Minibinder design against a methionyl-tRNA formyltransferase-like protein

The target was a methionyl-tRNA formyltransferase-like protein from Acidobacteriota, possibly a single domain of it.

Target sequence: MQEEFEIFERMLSEAASRVAALYFQLPVAQLADAIYRERVYCYELYHQLRIRWNGFAFSLGGEVDKSGHPLFRGGPYAQAKPDLLVHEPGNMGRNLACVEVKPSIRPVAEFAEDLEKLTWFCDHAHYYRGIFLVYGSDDDETPGLDLLRARLRQAAEDRAIDLERICLMHHRGVGEQAARIQL

Starting binder: GFDDPDLSNFEKVRYAHELGRDDLDRLLARAAERPDDPDAFFLVLIPAIDDGLREGDRDGLLEFLADVKADFADNLSDREYAAYVAVVRAQ

Co-folded model of the target and the binder:
């Protein structure tokens, strides 16, 4: 699955670059006051992935697709899907990726909750990899990325979080591709 | 489009602006009745704004936003309304 995951990761990186400003954030006079609506971002990201999905051998689903999935019955996350799922429904051997999306301004506790959820889906739903995609303007500076890294380290501290199977990605701004983060 | 039976419920709403103003207004009203999902309203509104921007109908879009603010004041705050108006005027 590694090659297939790398194809999906590149599609996700490109799809993120196509999320228009209106879906990314609502701009106000100061960037720090910008309004983030993560479901709006996620649904547009889903749209951008779907319109360029042609030829990829998996189905795109998740919370954005409100259809029920039998795998989510019985467990701490039985009623709460990840934002995006890349899989073949009804085939446990073809669970490629699960994606959680979060605005960069959200509390560390929310990062930790998402990372724990991704770990659970890799361990118990047999997803090959998780992706934690953080998006949002980080005040246009390199210190913003360093702060994001510190907050991600804090989120993973003293928790059952499998950073070996979770790819961390950052979508910094409108028009930019999402890129991997190394801690 | 909207009629594709394989589309998720999100994609159907994403294309709802293609149905015409009356259908868009009905979807906004339905979304506004979702207190458990406050983002549902913006999942309908934002694609409609985006479509209006792509069509270049600035005056029509400003009139639409004014109507939405008048009809859905509890769902679209004064601050949010002003921000969307500013985006439309800056295009």

All structures here were predicted, and every binding outcome was computed from them rather than measured.

1. Swapped into the starting design, Leu7→Phe and Arg14→Val, both in helix 1, left predicted binding about the same. Valine gave up the arginine's salt bridge to target Glu44, hydrogen bond to Tyr23 and packing on His47, and Phe7 found no stable contact. The binder shifted, bringing its Tyr15 onto target Tyr43 and its Arg79 onto target Asp33, which may have compensated. Neither change was kept.

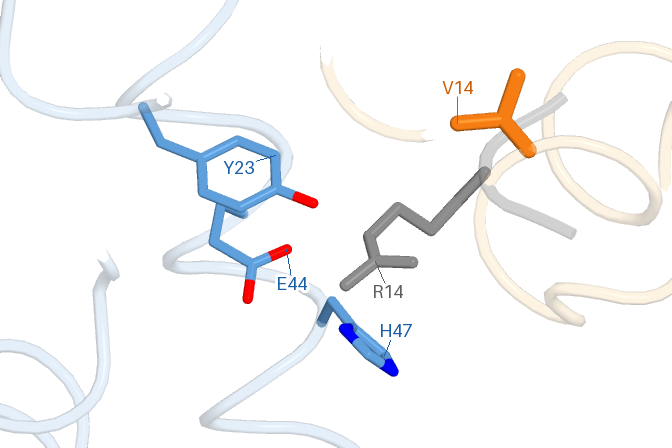
Arg14→Val near target Tyr23, Glu44 and His47, with the old side chain gray, the new one orange and target residues blue. The close-ups each come from a single predicted structure, whose polar contacts are dashed; the text follows the consensus of the predictions, so the two can differ.

2. Here Glu18→Arg and Val87→Arg raised predicted binding. Loop position 18 made no lasting contact either way. In helix 5, Val87 had only grazed target Leu22, whereas the longer arginine packed against it and hydrogen-bonded to the backbone of Ala21. That reach offered a plausible explanation, though the changes were not separated. This design became the parent.

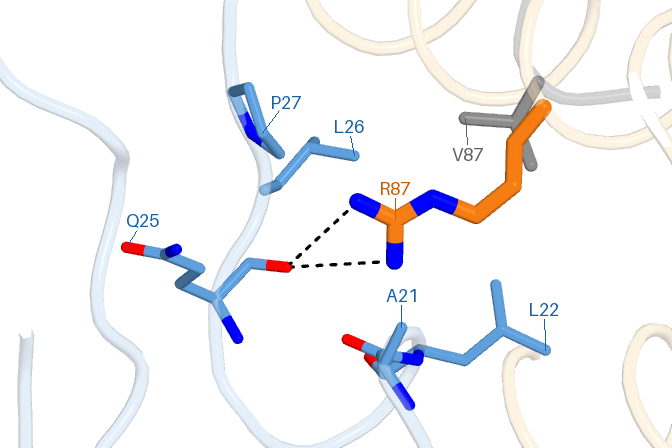
Val87→Arg beside target Ala21 and Leu22.

3. The next design combined Val13→Met with Arg87→Val, and the computed outcome was essentially no change. Restoring valine gave up the hold on target Ala21 and most of that on Leu22. In helix 1, methionine reached target Tyr23, Tyr43 and Glu44, where Val13 had made no firm contact. Gain and loss may have cancelled, and the parent stayed.

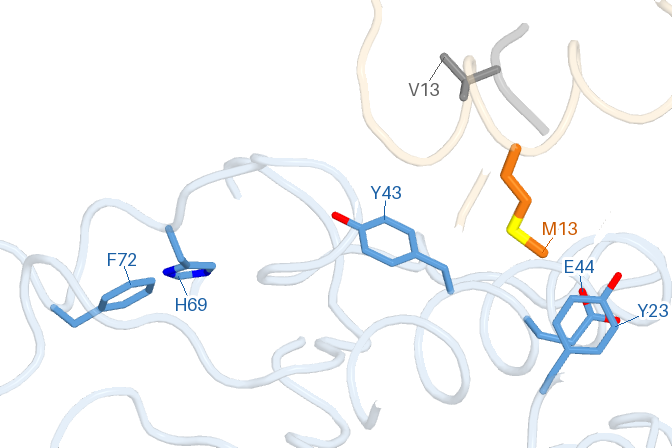
Val13→Met with target Tyr23, Tyr43 and Glu44.

4. If I had to sum up the prediction for Arg14→Glu with Leu61→Phe, it would be much worse. The complex could not be modelled with confidence, so there were no new contacts to read. Glutamate probably faced repulsion from target Glu44, the arginine's former partner, but enlarging Leu61, away from the interface in helix 4, could also have disturbed the fold. Both were discarded.

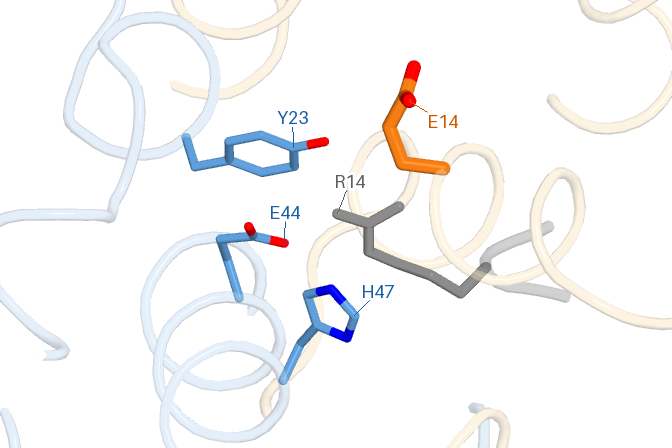
Arg14→Glu, laid onto the parent's pose, with target Tyr23, Glu44 and His47.

5. Introduced into the parent, Asp6→Asn and Pro47→Ser severely impaired predicted binding. Position 6, in helix 1, had no persistent contact before or after. In helix 3, serine kept the proline's packing on target Tyr23 and added a hydrogen bond, yet the binder docked differently. The local contacts did not explain the decline, and the design was dropped.

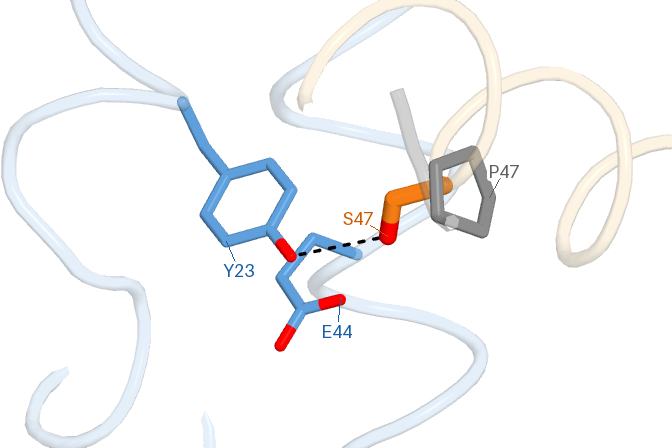
Pro47→Ser near target Tyr23 and Glu44.

6. Here Asn9→Glu and Arg87→Met improved modelled binding. Methionine lost the arginine's hydrogen bond but packed on both Ala21 and Leu22 of the target, a nonpolar patch suited to a flexible, greasy side chain. Position 9 stayed off the interface, but as the pose shifted, its helix 1 neighbour Phe10 left target Tyr46 and gained Tyr23 and Glu44, while binder Glu11 hydrogen-bonded to target His47. Either change could have contributed, and both went forward in the new parent.

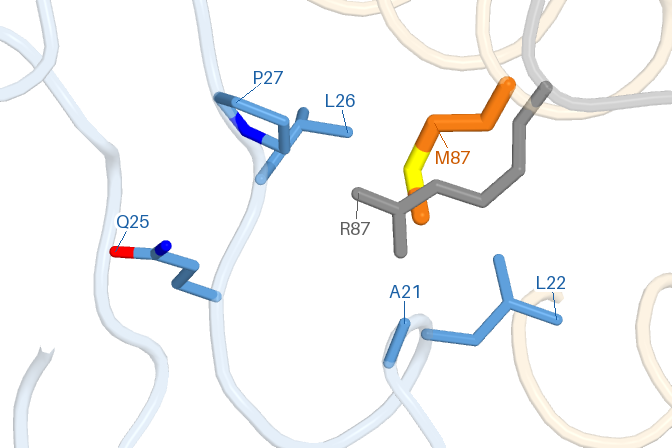
Arg87→Met beside target Ala21 and Leu22.

7. Two changes were made, Glu9→Asn and Ala29→Gly, and the predicted outcome was a decline. Neither position held the target before or after, but binder Phe10 lost its packing on target Tyr23 and Glu44. Glu9 may have helped position helix 1, or glycine may have loosened helix 2; the contacts could not distinguish these. The parent was retained.

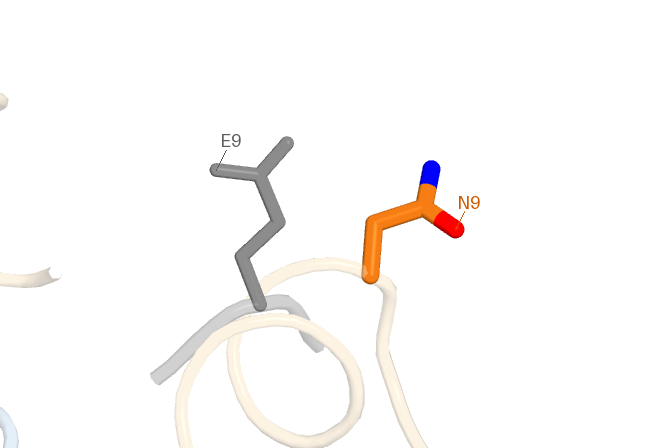
Glu9→Asn, with the old binder laid onto the new pose and no target residue close enough to draw.

8. In a word, the prediction for Val13→Met with Leu43→Val was worse. This time Met13 never settled on the target. In helix 3, Val43 kept the leucine's partners, target Arg39, Val40 and Tyr43, but being shorter and β-branched it may have fitted them less well. The binder shifted, losing Phe10's packing on target Tyr23 and Glu44 and Glu11's hydrogen bond to target His47. Neither change was kept.

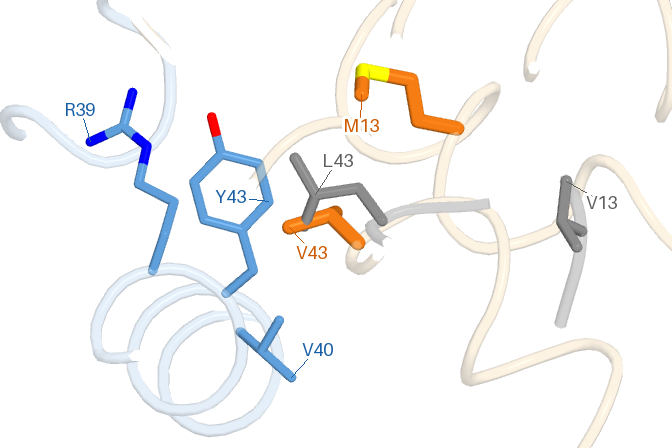
Leu43→Val and Val13→Met, with target Arg39, Val40 and Tyr43.

9. Placed in helix 3 of the parent, Phe42→Asp and Asp50→Phe sharply weakened predicted binding. Asp42 added a salt bridge to target Arg37, on which the phenylalanine had packed, but binder Asp39 lost its own bridge to that arginine. Phe50 lay against target Ala20 and Leu22, abandoning the aspartate's hydrogen bond and packing with Tyr23. The new contacts apparently made poor replacements, and the design was set aside.

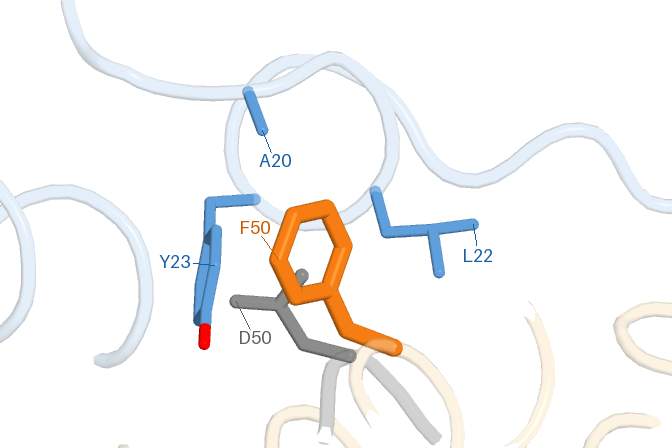
Asp50→Phe with target Ala20, Leu22 and Tyr23.

10. Here Pro47→Leu and Ala83→Val lowered computed binding. Both added local packing: Leu47 in helix 3 rested on target Tyr23, which proline had only brushed, and Val83 in helix 5 reached target Pro27 as well as Leu26. However, binder Phe10 came off target Tyr23 and Glu44, and binder Leu43 off target Arg39. The added bulk may have disturbed the wider fit, and the parent stayed.

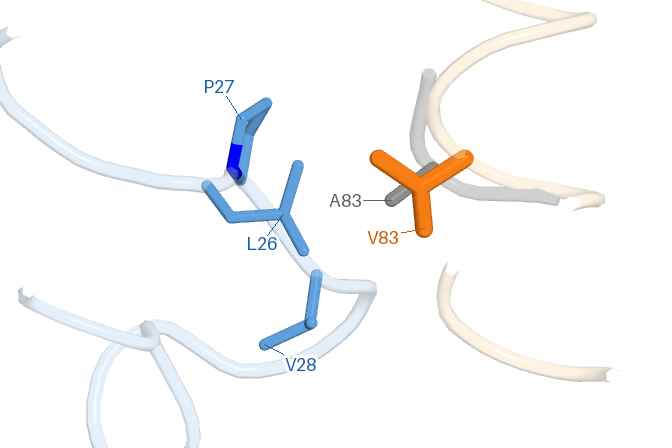
Ala83→Val with target Leu26, Pro27 and Val28.

11. Helix 3 next received Phe42→Leu and Ile46→Leu, and the modelled outcome was a steep decline. Leu42 still packed on target Arg37, though without an aromatic face. Leu46 kept target Leu22 and Tyr23 but lost the isoleucine's contact with Val40, and binder Phe10 and Leu43 also shed contacts as the pose moved. Shape seemed to matter here beyond hydrophobicity alone. Both changes were discarded.

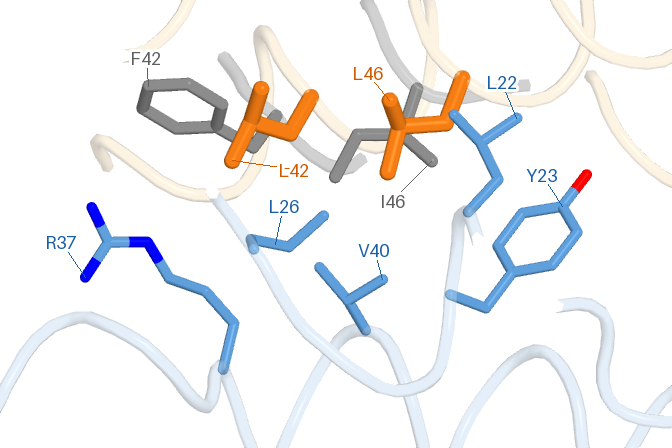
Ile46→Leu and Phe42→Leu among target Leu22, Tyr23, Arg37 and Val40.

12. My one word for the predicted effect of Gly1→Ala with Asp4→Asn would be better. In the binder's N-terminal loop, Asp4 had sat close to the like-charged target Asp65. Neutral asparagine hydrogen-bonded to target Tyr43 and the Val64 backbone, paired backbone to backbone with Asp65, and packed on Asp65 and Lys66. Ala1 made no lasting contact, so relief of repulsion and new bonding at position 4 seemed the likelier cause. This became the parent.

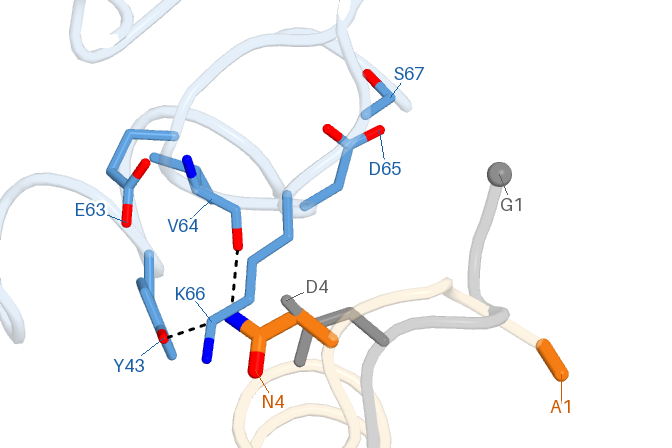
Asp4→Asn and Gly1→Ala, with target Tyr43, Val64, Asp65 and Lys66.

13. Swapped into this parent, Arg14→Glu and Glu80→Asp greatly impaired predicted binding. Glu14 lost the arginine's salt bridge to target Glu44 and its hold on His47. In helix 5, Asp80 preserved the salt bridge to target Arg37 but, one methylene shorter, no longer packed on Leu26 and Ile35. The binder's Asn4 and Asp6 also lost contacts with target Tyr43. The design was dropped.

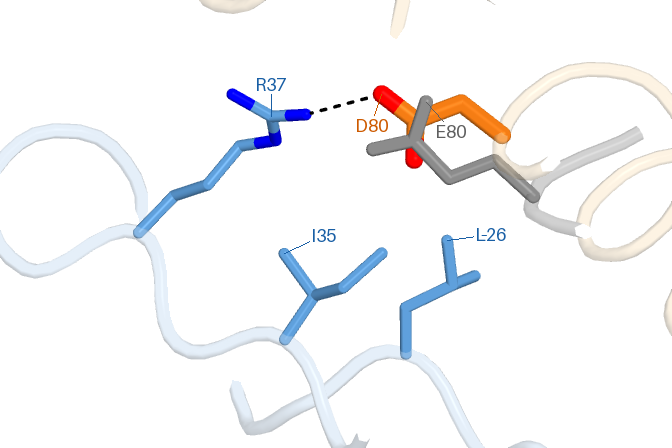
Glu80→Asp with target Leu26, Ile35 and Arg37.

14. Here Glu11→Ser and Ile46→Tyr reduced expected binding. In helix 1, serine gave up the glutamate's hydrogen bond to target His47 and lay against Tyr43 instead. Binder Tyr46 kept the isoleucine's partners and added target Arg37, but its bulk may have driven the shift in pose, which cost binder Asn4 its hydrogen bond to target Tyr43 and binder Asp6 its salt bridge to target Arg39. The parent was retained.

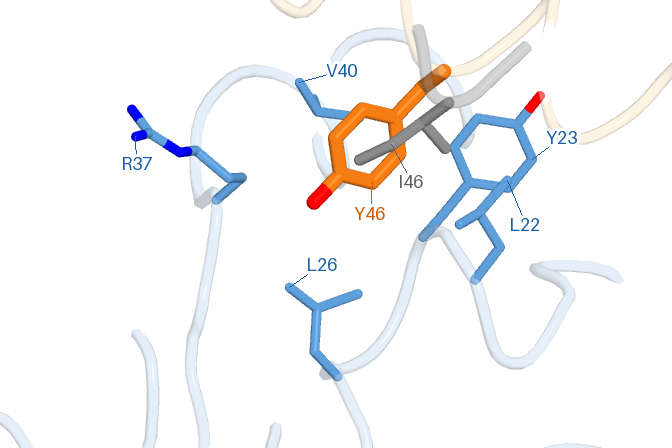
Ile46→Tyr among target Leu22, Tyr23, Arg37 and Val40.

15. The changes Asn4→His and Arg14→Leu were made together, and the predicted outcome was a large decline. Histidine reproduced none of the asparagine's bonding to target Tyr43, Val64 and Asp65, and merely grazed Arg50. Leucine, unable to form a salt bridge, lost target Glu44 and His47. With two polar anchors removed at once, the blame could not be divided. Neither change was kept.

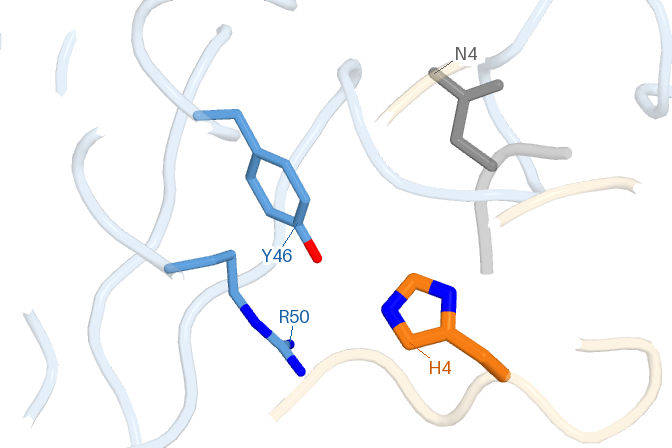
Asn4→His, with the old binder laid onto the new pose, near target Tyr46 and Arg50.

16. Summed up briefly, Arg14→Ser with Ala83→Phe was predicted to be far worse. Serine only skimmed target Tyr43 and Glu44. Phe83 lost the alanine's packing on target Leu26 and Val28 and just brushed Gln25, suggesting that the ring did not fit. In the shifted pose, binder His17 took up target Glu44 and His47, but binder Asp50 came close to the like-charged Glu44. The parent stayed.

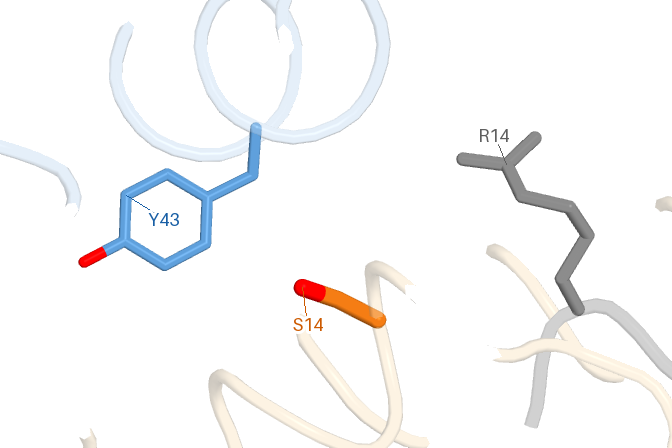
Arg14→Ser, with the old binder laid onto the new pose, near target Tyr43.

17. Put into the parent, Phe2→Ile and Tyr84→Gln weakened computed binding. In the N-terminal loop, Phe2 had packed on target Tyr46 and Arg50, whereas isoleucine made only glancing contact. In helix 5, glutamine kept target Leu26 but lost the tyrosine's contact with Leu22. Both changes removed a broad aromatic surface, which probably cost packing, and both were discarded.

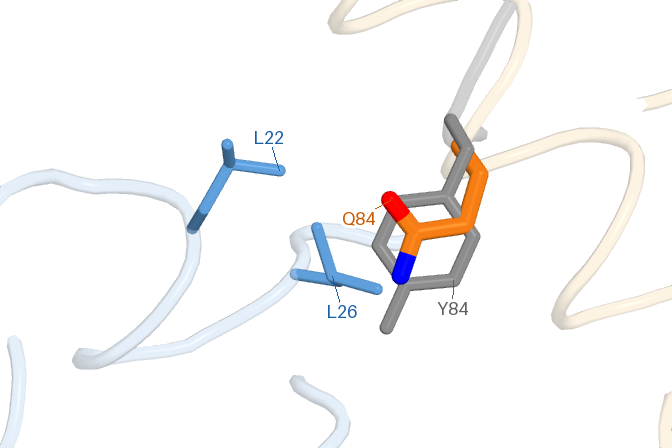
Tyr84→Gln with target Leu22 and Leu26.

18. Here Arg79→Ser and Tyr84→Met, both in helix 5, lowered predicted binding substantially. Serine still touched target Val28, as arginine had. Methionine, like glutamine before it, kept target Leu26 but lost Leu22, suggesting that a ring was better suited to spanning them. The pose shifted, and binder Asn4 and Asp6 lost contacts with target Tyr43. This design was also set aside.

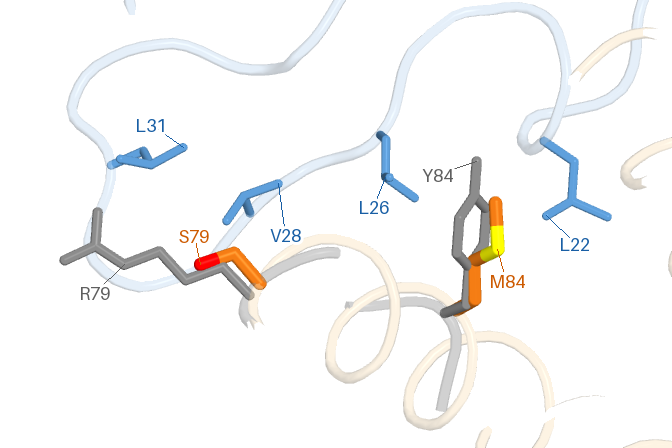
Tyr84→Met and Arg79→Ser with target Leu22, Leu26 and Val28.

The best design was number 12, which carried Gly1→Ala, Asp4→Asn, Asn9→Glu, Glu18→Arg and Val87→Met. It was predicted to bind far better than the start, with a confidently modelled interface.

Final binder: AFDNPDLSEFEKVRYAHRLGRDDLDRLLARAAERPDDPDAFFLVLIPAIDDGLREGDRDGLLEFLADVKADFADNLSDREYAAYVAMVRAQ

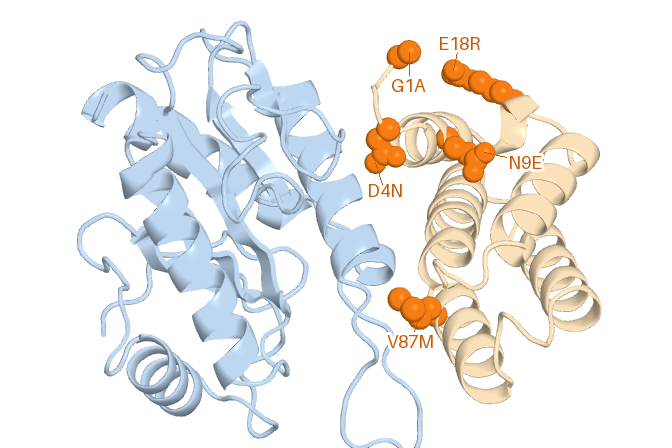
The final complex, with the target pale blue, the binder pale orange and side chains that differ from the start as orange spheres.

Because changes came in pairs, preferences at single positions remained inferences. Over the target's nonpolar surface, the predictions favored β-branched Ile46 against Leu22, Tyr23 and Val40, aromatic Tyr84 across Leu22 and Leu26, small Ala83 beside Leu26 and Val28, and long Met87 on Ala21 and Leu22. The binder's Leu43 and Phe10 covered target Tyr43, while its Phe42 and Phe2 laid rings against target Arg37 and Tyr46, respectively.

For polar contacts, they favored neutral, hydrogen-bonding Asn4 beside target Asp65, Glu11 at target His47, and Asp50 at target Tyr23. Binder Asp39 and Glu80 paired with target Arg37, the glutamate's length also supplying packing. Arg14, facing target Glu44 and His47, looked worth keeping: designs replacing it were predicted to be far worse, except for the early one with valine and Phe7.

The predictions argued against acids next to target Asp65 or Glu44, extra bulk at binder position 83, reshaping Ile46, and removing the interface aromatics. A new local contact was often not enough when the N-terminal loop or helix 1 lost contacts elsewhere.